The target is an HTH HARE-type domain-containing protein from Pirellulaceae: MARESIADVVVTVLEANKAPMTAKEIYDSINSKQLYEFKAKDPFAILRAQLNKHCVENQSKAASPRKLFTKSGDKYGLC

The starting binder was an antibody Fv: VH: EVQLQQSGAELVRAGSSVKMSCKASGYTFTNYDMNWVKQRPGQGLEWIGYINAYDGDTKYNEKFKGKTTLTVDKSSSTAYMQLRSLTSEDSAVYFCARTIVLSSYIRFFYWGQGTTLTVSS VL: DISMTQGTSSLSARLGDRVTISCRASQDIGKNLNWYQQKPDGTVSLLIYYATNSLSGVPSRFSGSGSGTDYSLTISTLEQEDIATYFCQQGYSDPATFGGGTKLEIK

Structure prediction before any mutation:
């Protein structure tokens, strides 16, 4: 069975929180709620990359067409 | 704020068809799947299926294949469910509920208020 | 399909009582168990996801527990506004399935 992607887990955290969160707050929530098992050497960097990849403000060629997040200051919310 | 506003109650004759709507607001409609759930009086809830709001791809619970057709109108951020060949067994409250696209695990964080369907003979 | 069984369809308790509602899955669902509240006016809301995690704004008197096949929702101190029907739902595999519901009434 396929696991949820990191982006999908972030959506779950933001839906449950009902308010924007910093990348750190999202990371801490994922771990405390056991929503994803990170296997990377630097899990927080992987999380930040996923947040930025799916962020509507990201205009780079590497950005995902799946725009899930918007960023204001250091906080991410759902779009 | 995420809102799912469903169309009003329906009273229809057996043998006919009905189409009900679920209008979404407060989020990017095409990023999420729209699910539909049936609740018969005094009974539990049954998942009917979902539609991907971006490309219109659908998945149905086998129990509801042939009975239901799910569609979306991206321009109005509205999902539709059509039920055909209505019988008294279709009398129920029908909910729409949002899920994230391509999630392996199903959780319904947001629900519409429900549409009551009464099928008369 | 994974069947979900709530052993009690109706339950009466007094204000202030500790109430526990049980739910059993026909197979291990890996804590992919959600709890919903349906108020008397018919509105449905998610209370608990992944067996134990409360949504923001859910009163702290609600808690979820369990693993494997056996799960519970507990209301530590029953309040008037808790009159509702409670459904469990597995999100582990297609099709998503719900328990039959437990209607909670106050004596």
């Amino acid at each position: 069975m396929a696991r949820e992607s990191i982006a999908d887990v972030v959506v779950t955290v933001l839906e449950a929180n009902k308010a924007p969160m910093t990348a750190k707050e999202i990371y801490d929530s994922i771990n405390s709620k056991q929503l994803y098992e990170f296997k990377a050497k630097d899990p927080f960097a992987i999380l930040r990359a996923q947040l930025n990849k799916h962020c509507v403000e990201n205009q780079s060629k590497a950005a995902s067409p799946r725009k899930l997040f918007t960023k204001s200051g250091d906080k991410y919310g759902l779009c | 704020e995420v809102q799912l506003q469903q169309s009003g109650a329906e009273l229809v004759r057996a043998g006919s068809s009905v189409k009900m709507s679920c209008k979404a607001s407060g989020y990017t409609f095409t990023n999420y799947d729209m699910n539909w759930v049936k609740q018969r009086p005094g009974q539990g809830l049954e998942w009917i299926g979902y539609i991907n709001a971006y490309d219109g791809d659908t998945k149905y619970n086998e129990k509801f294949k042939g009975k239901t057709t799910l569609t979306v109108d991206k321009s109005s951020s509205t999902a539709y469910m059509q039920l055909r060949s209505l019988t008294s067994e279709d009398s129920a409250v029908y909910f729409c509920a949002r899920t994230i696209v391509l999630s392996s695990y199903i959780r319904f964080f947001y629900w519409g208020q429900g549409t009551t369907l009464t099928v008369s003979s | 399909d994974i069947s979900m069984t709530q052993g009690t369809s109706s339950l009466s308790a007094r204000l202030g009582d500790r109430v526990t509602i049980s739910c059993r899955a026909s197979q291990d669902i890996g804590k992919n168990l959600n709890w919903y509240q349906q108020k008397p006016d018919g509105t449905v809301s998610l209370l608990i996801y992944y067996a134990t995690n409360s949504l923001s704004g859910v009163p702290s008197r609600f808690s979820g527990s369990g693993s494997g096949t056996d799960y519970s929702l507990t209301i530590s101190t029953l309040e008037q506004e808790d009159i509702a029907t409670y459904f469990c739902q597995q999100g582990y595999s297609d099709p998503a399935t719900f328990g039959g519901g437990t209607k909670l009434e106050i004596k």

Numbering is sequential along each chain; binder residues carry VH or VL, and the rest are the target's. Every structure here, and every gain, loss or tie, was estimated by computation rather than measured.

The site centred on the helix bearing Asp8, Val11, Thr12, Glu15 and Ala16, flanked by the N-terminus, Lys33 to Leu35 and the loop around Lys67. CDR-H3 lay along that helix, with salt bridges from VH Arg98 to Glu15 and VH Arg107 to Glu4, while CDR-L2 reached Ala16 to Lys18.

The first mutant was VH Ile100→Val + Ser104→Gly, in CDR-H3. The isoleucine had rested against Asp8 and Val11, and the serine had grazed Ala2 to Glu4. After these edits, predicted affinity was higher, and the mutant became the incumbent. The valine kept Val11, the glycine made no lasting contact, and VH Tyr110 gained a hydrogen bond to Glu15. Smaller side chains may have let the loop settle better, though neither edit was tested alone.

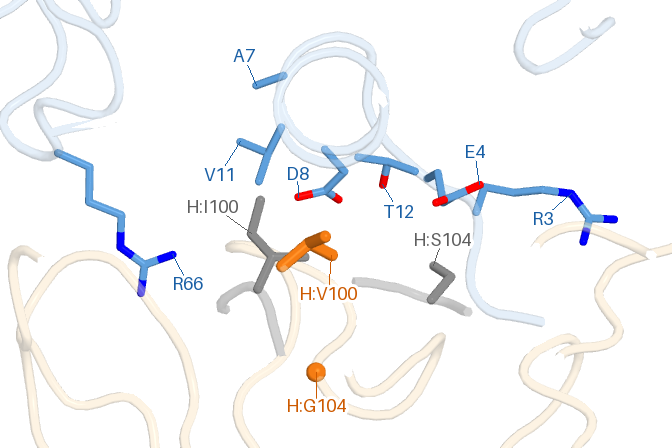
VH Ile100→Val + Ser104→Gly near Glu4, Asp8 and Val11, with old side chains gray, new ones orange and target residues blue. Each close-up shows one of several predicted models, with close polar atoms joined by dashes; a bond that most other predictions lack is treated as absent in the text.

VH Tyr105→Lys replaced a CDR-H3 ring that lay against Ala2. For this variant, predicted binding improved, and the edit was kept. The lysine leaned on Glu4, where a positive charge plausibly suited the acidic surface, although no salt bridge appeared.

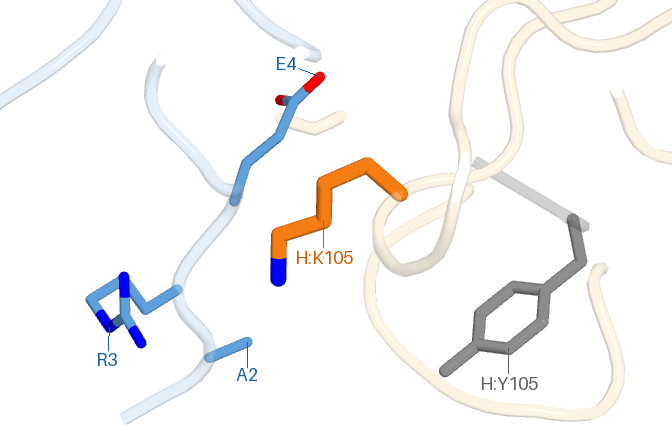
VH Tyr105→Lys near Ala2, Arg3 and Glu4, with the old binder laid onto the new pose.

Next came VH Thr28→Ile + Val101→Gly + Lys105→Asp + VL Asn53→Phe. In that order, the old residues had hydrogen-bonded to the Cys79 backbone, brushed Glu4 and Asp8, touched Glu4, and touched Lys33. This set was flagged as probably far looser than the incumbent in the model. No reliable complex emerged. An aspartate beside Glu4 could have been repelled, but any of the edits might have contributed.

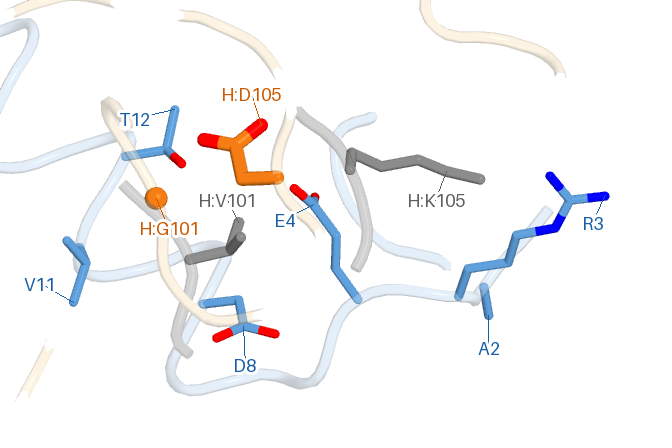
VH Lys105→Asp and Val101→Gly near Glu4 and Asp8.

In VH Asp33→Gly + Asp55→Lys + Val101→Ser + VL Ser56→Arg, neither aspartate had held a steady contact, and the valine had only skimmed Glu4 and Asp8. The serine, in CDR-L2, had touched Asn17 and Lys18 and used its backbone to bond to Ala16 and Lys18. After these edits, computed affinity was higher, and all four were carried forward.

VL Arg56 kept the Ala16 bond and hydrogen-bonded to Asn17 and its backbone, while VH Ser101 settled against Asp8. VH Asn31 and Val100 gained contacts with Arg66, and Glu4 exchanged VH Lys105 for VH Ile106. VH Gly33 and Lys55 made no steady contact, though shedding negative charge may have helped near an acidic helix. The credit could not be divided.

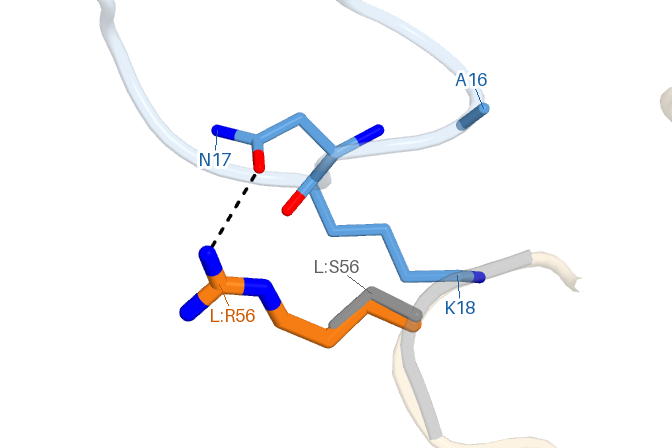
VL Ser56→Arg beside Ala16, Asn17 and Lys18.

VH Ser101→Asp + VL Tyr92→Val changed the serine on Asp8 and a CDR-L3 tyrosine that touched Met1 and shared a backbone hydrogen bond with Ala2. For this variant, modelled binding deteriorated. The aspartate put like charge next to Asp8, a likely source of repulsion. The valine kept Met1 but lost the Ala2 bond, and VH Val100 came off Asp8.

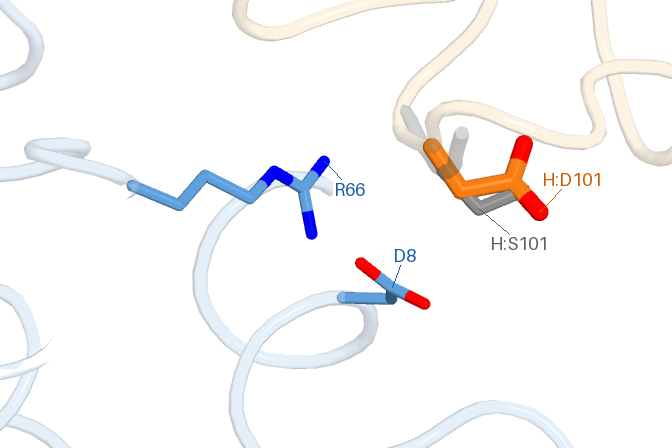
VH Ser101→Asp with Asp8 and Arg66.

The next mutant was VH Asn31→Tyr + VL Arg56→Tyr. The CDR-H1 asparagine had hydrogen-bonded to Arg66 and the Lys67 backbone and touched Leu68; the arginine had held Ala16 to Lys18. The pair was flagged with a prediction of much looser binding than the incumbent. VH Tyr31 preserved its predecessor's contacts, but VL Tyr56 lost the Asn17 bonds. VH Tyr32 also left Leu68 and VH Val100 lost Asp8 and Arg66, so the added bulk may have displaced neighbours.

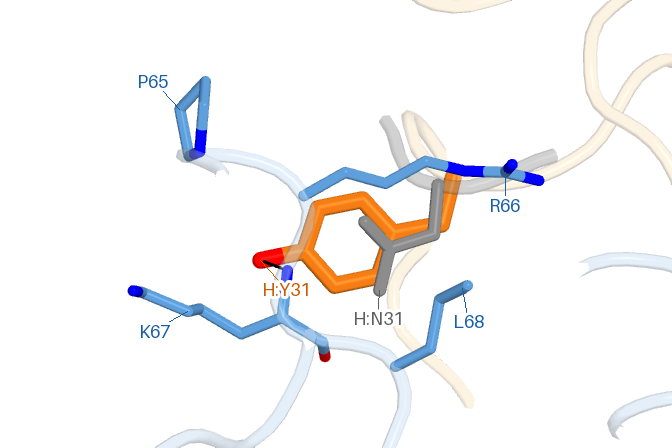
VH Asn31→Tyr against the Pro65 to Leu68 loop.

VH Thr28→Asn + Asn31→Gly + Tyr32→Arg + Phe109→Ile altered, respectively, a faint contact with Cys79, the hold on Arg66 to Leu68, a ring on Val11 and Leu68, and a ring on Thr12 and Glu15. After these edits, predicted affinity was far lower. VH Asn28 and Arg32 found hydrogen bonds to the Lys67 and Cys79 backbones. However, the glycine kept only its backbone bond to Arg66, the isoleucine missed Thr12, and VH Tyr110 let go of Glu15. The new bonds apparently could not repay the lost packing.

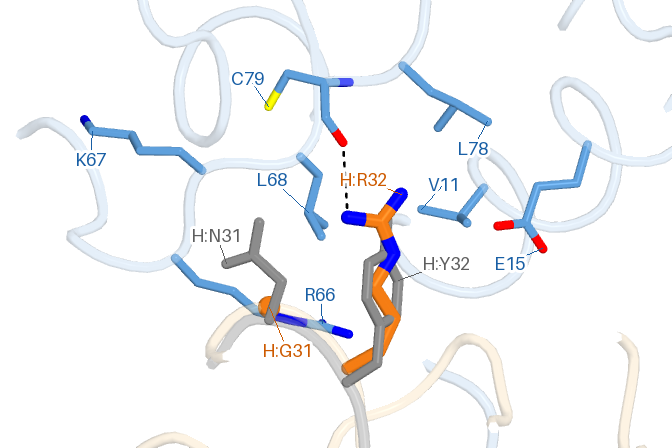
VH Tyr32→Arg and Asn31→Gly near Val11, Lys67, Leu68 and Cys79.

VL Tyr49→Val + Arg56→Glu replaced a framework tyrosine spanning Thr12, Ala16 and Leu35, along with the arginine bonded to Asn17. For this variant, expected binding deteriorated sharply. The model could not place the antibody with confidence. Valine was probably too short to cover that patch, and glutamate lacks arginine's hydrogen-bond donors; either could have mattered.

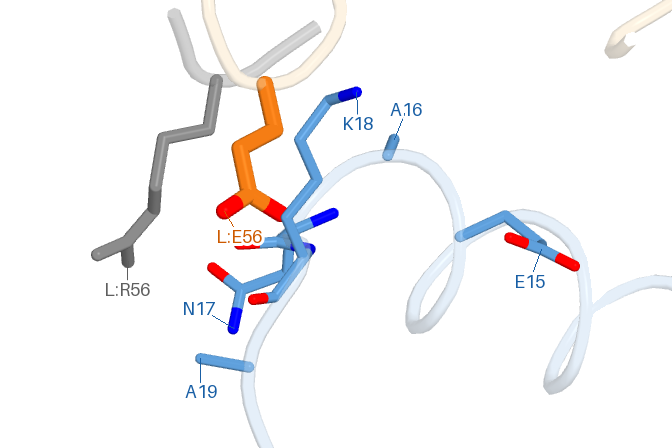
VL Arg56→Glu near Glu15 to Ala19, with the variant laid onto the earlier design's pose.

VL Arg56→Tyr then came alone, again changing the residue on Ala16 to Lys18. It was flagged as probably looser than the incumbent in the model. The ring retained the packing and the Ala16 backbone bond but lost the Asn17 hydrogen bonds, suggesting that these were arginine's advantage. The drop was smaller than in the earlier pair, implying that VH Asn31→Tyr had added its own cost.

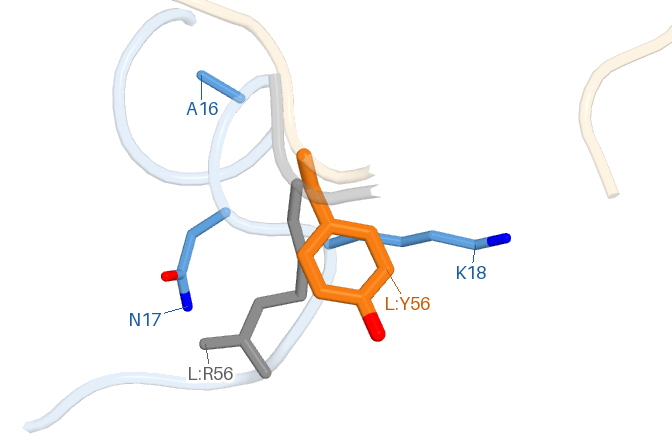
VL Arg56→Tyr beside Ala16, Asn17 and Lys18.

VH Val100→Met lengthened a residue that sat on Asp8 and Val11 and bonded through its backbone to Arg66. After this edit, computed affinity was lower. Methionine kept those contacts and even reached Glu4, but VH Asn31 lost its packing against Arg66 and VL Arg56 lost a bond to Asn17. The longer chain may have nudged the surrounding interface out of fit.

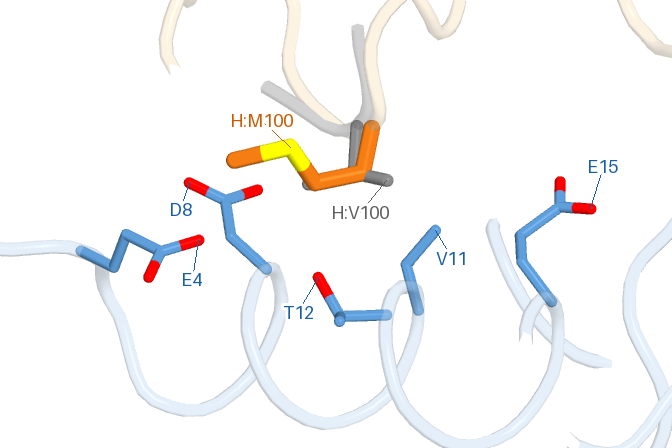
VH Val100→Met near Glu4, Asp8 and Val11.

VH Val100→Arg + VL Lys31→Asn changed that same valine and a CDR-L1 lysine that just reached Gln34. For this variant, predicted binding deteriorated greatly. No dependable binding geometry was found. Despite the acids nearby, arginine was plausibly too large and polar beside Val11, though the VL edit could not be excluded.

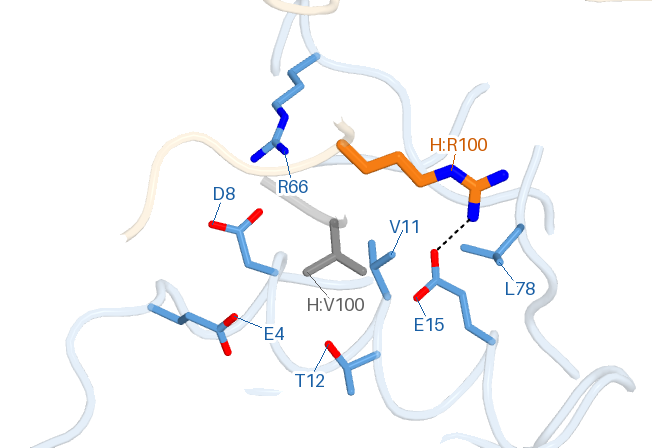
VH Val100→Arg amid Glu4, Asp8, Val11, Glu15 and Arg66.

VL Tyr92→Met replaced the residue on Met1 and Ala2. It was flagged as probably indistinguishable from the incumbent in predicted binding, and was not kept. Methionine only grazed Ala2, and VL Tyr50 lost Gln34. Those contacts seemed dispensable, which pointed more to VH Asp101 in the earlier Ser101→Asp mutant.

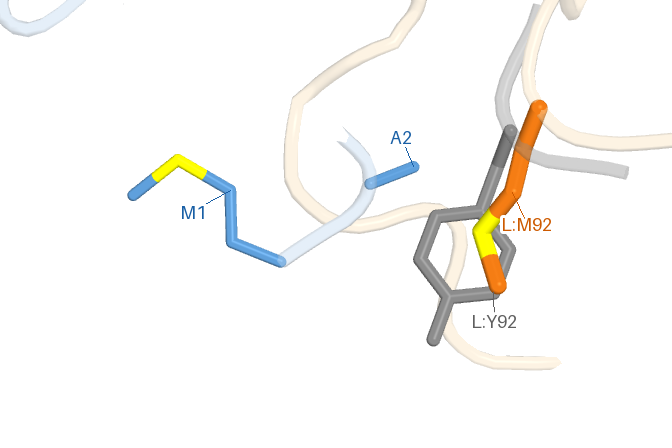
VL Tyr92→Met beside Met1 and Ala2.

VH Val100→Ser + VL Leu55→Gln put polar groups in place of the valine on Asp8 and Val11 and the CDR-L2 leucine on Ala16. After these edits, modelled affinity was much lower. The complex was too uncertain to read contacts from, but giving up hydrophobic cover at both spots was a reasonable explanation.

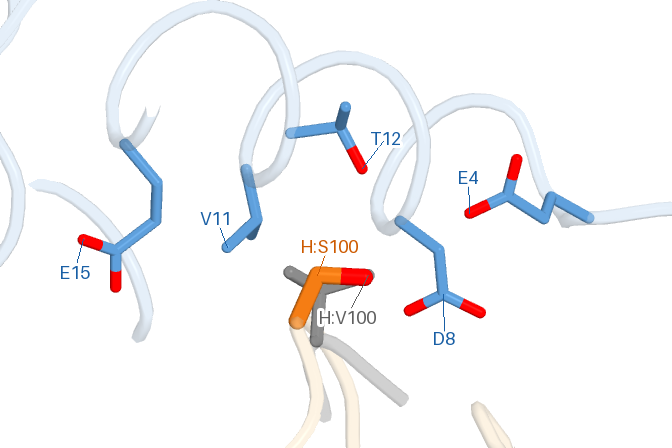
VH Val100→Ser near Asp8 and Val11, with the variant laid onto the earlier design's pose.

VH Thr28→Met changed a CDR-H1 residue that by now scarcely met Cys79. For this variant, predicted binding stayed about the same, and the incumbent remained. Methionine lay against Lys67 and Cys79, but extra contact at this rim apparently bought little.

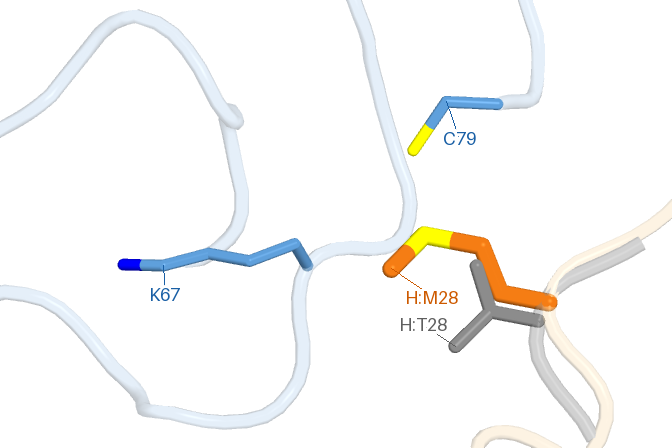
VH Thr28→Met with Lys67 and Cys79.

In VH Gly33→Asn + Lys105→Tyr + VL Arg56→Ser + Pro95→Arg, the glycine and proline had lacked steady contacts, the lysine had brushed Ala2, and the arginine had held Ala16 to Lys18. The set was flagged with a prediction of far looser binding than the incumbent. The antibody shifted: VH Tyr105 landed on Glu15 and Ala16, VL Ser56 drifted towards Ala2, Arg3 and Arg66, and VH Tyr32 left Val11 and Leu68. VH Asn33 and VL Arg95 made no lasting contact. Both reversions had been compatible with the site in the starting design, so the contacts did not explain the move.

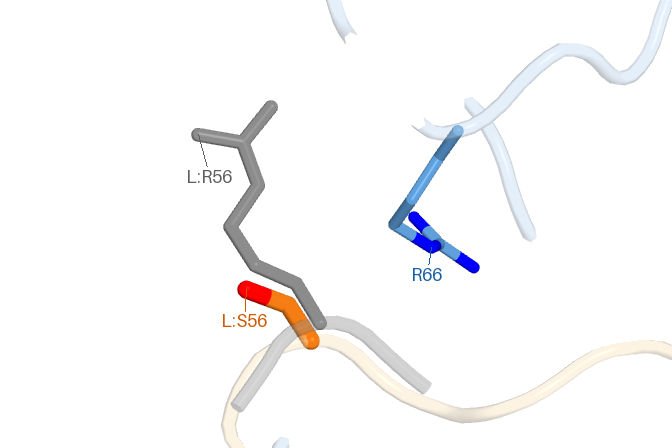
VL Arg56→Ser with Arg66, the old binder laid onto the new pose.

The best design overall was the fourth mutant, carrying VH Asp33→Gly + Asp55→Lys + Ile100→Val + Val101→Ser + Ser104→Gly + Tyr105→Lys + VL Ser56→Arg. It had a confidently modelled interface and was predicted to bind far better than the start.

Its sequence was: VH: EVQLQQSGAELVRAGSSVKMSCKASGYTFTNYGMNWVKQRPGQGLEWIGYINAYKGDTKYNEKFKGKTTLTVDKSSSTAYMQLRSLTSEDSAVYFCARTVSLSGKIRFFYWGQGTTLTVSS VL: DISMTQGTSSLSARLGDRVTISCRASQDIGKNLNWYQQKPDGTVSLLIYYATNSLRGVPSRFSGSGSGTDYSLTISTLEQEDIATYFCQQGYSDPATFGGGTKLEIK

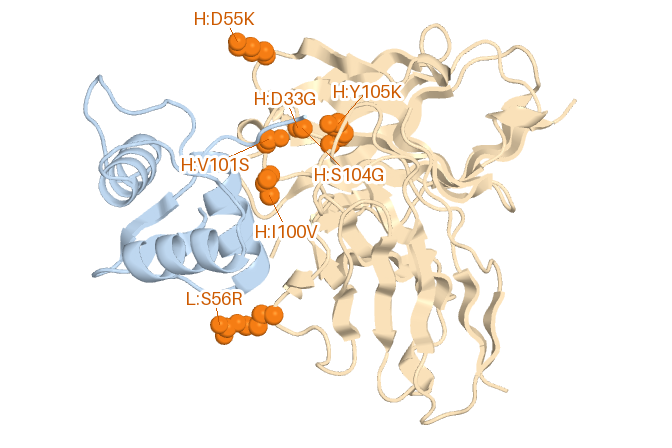
The final complex, with the target pale blue, the binder pale orange and side chains that differ from the start as orange spheres.

For this target, the predictions favored a compact hydrophobic residue at VH 100 against Val11, a small neutral one at VH 101 beside Asp8, lysine over tyrosine at VH 105, and arginine at VL 56 to hydrogen-bond with Asn17. VH Arg98 and Arg107 paired with Glu15 and Glu4, though neither was varied.

The favored design also kept VH Asn31 on the Arg66 loop, aromatics at VH 32, 109 and 110 and VL 49, and VL Leu55 on Ala16; evidence for these came only from contacts and combined edits. VH 28 and VL 92 each tolerated methionine without gain. The predictions argued against acids facing Glu4 or Asp8, long or polar side chains at VH 100, tyrosine at VH 31 or VL 56, and stripping the hydrophobic cover from Val11, Thr12 and Ala16.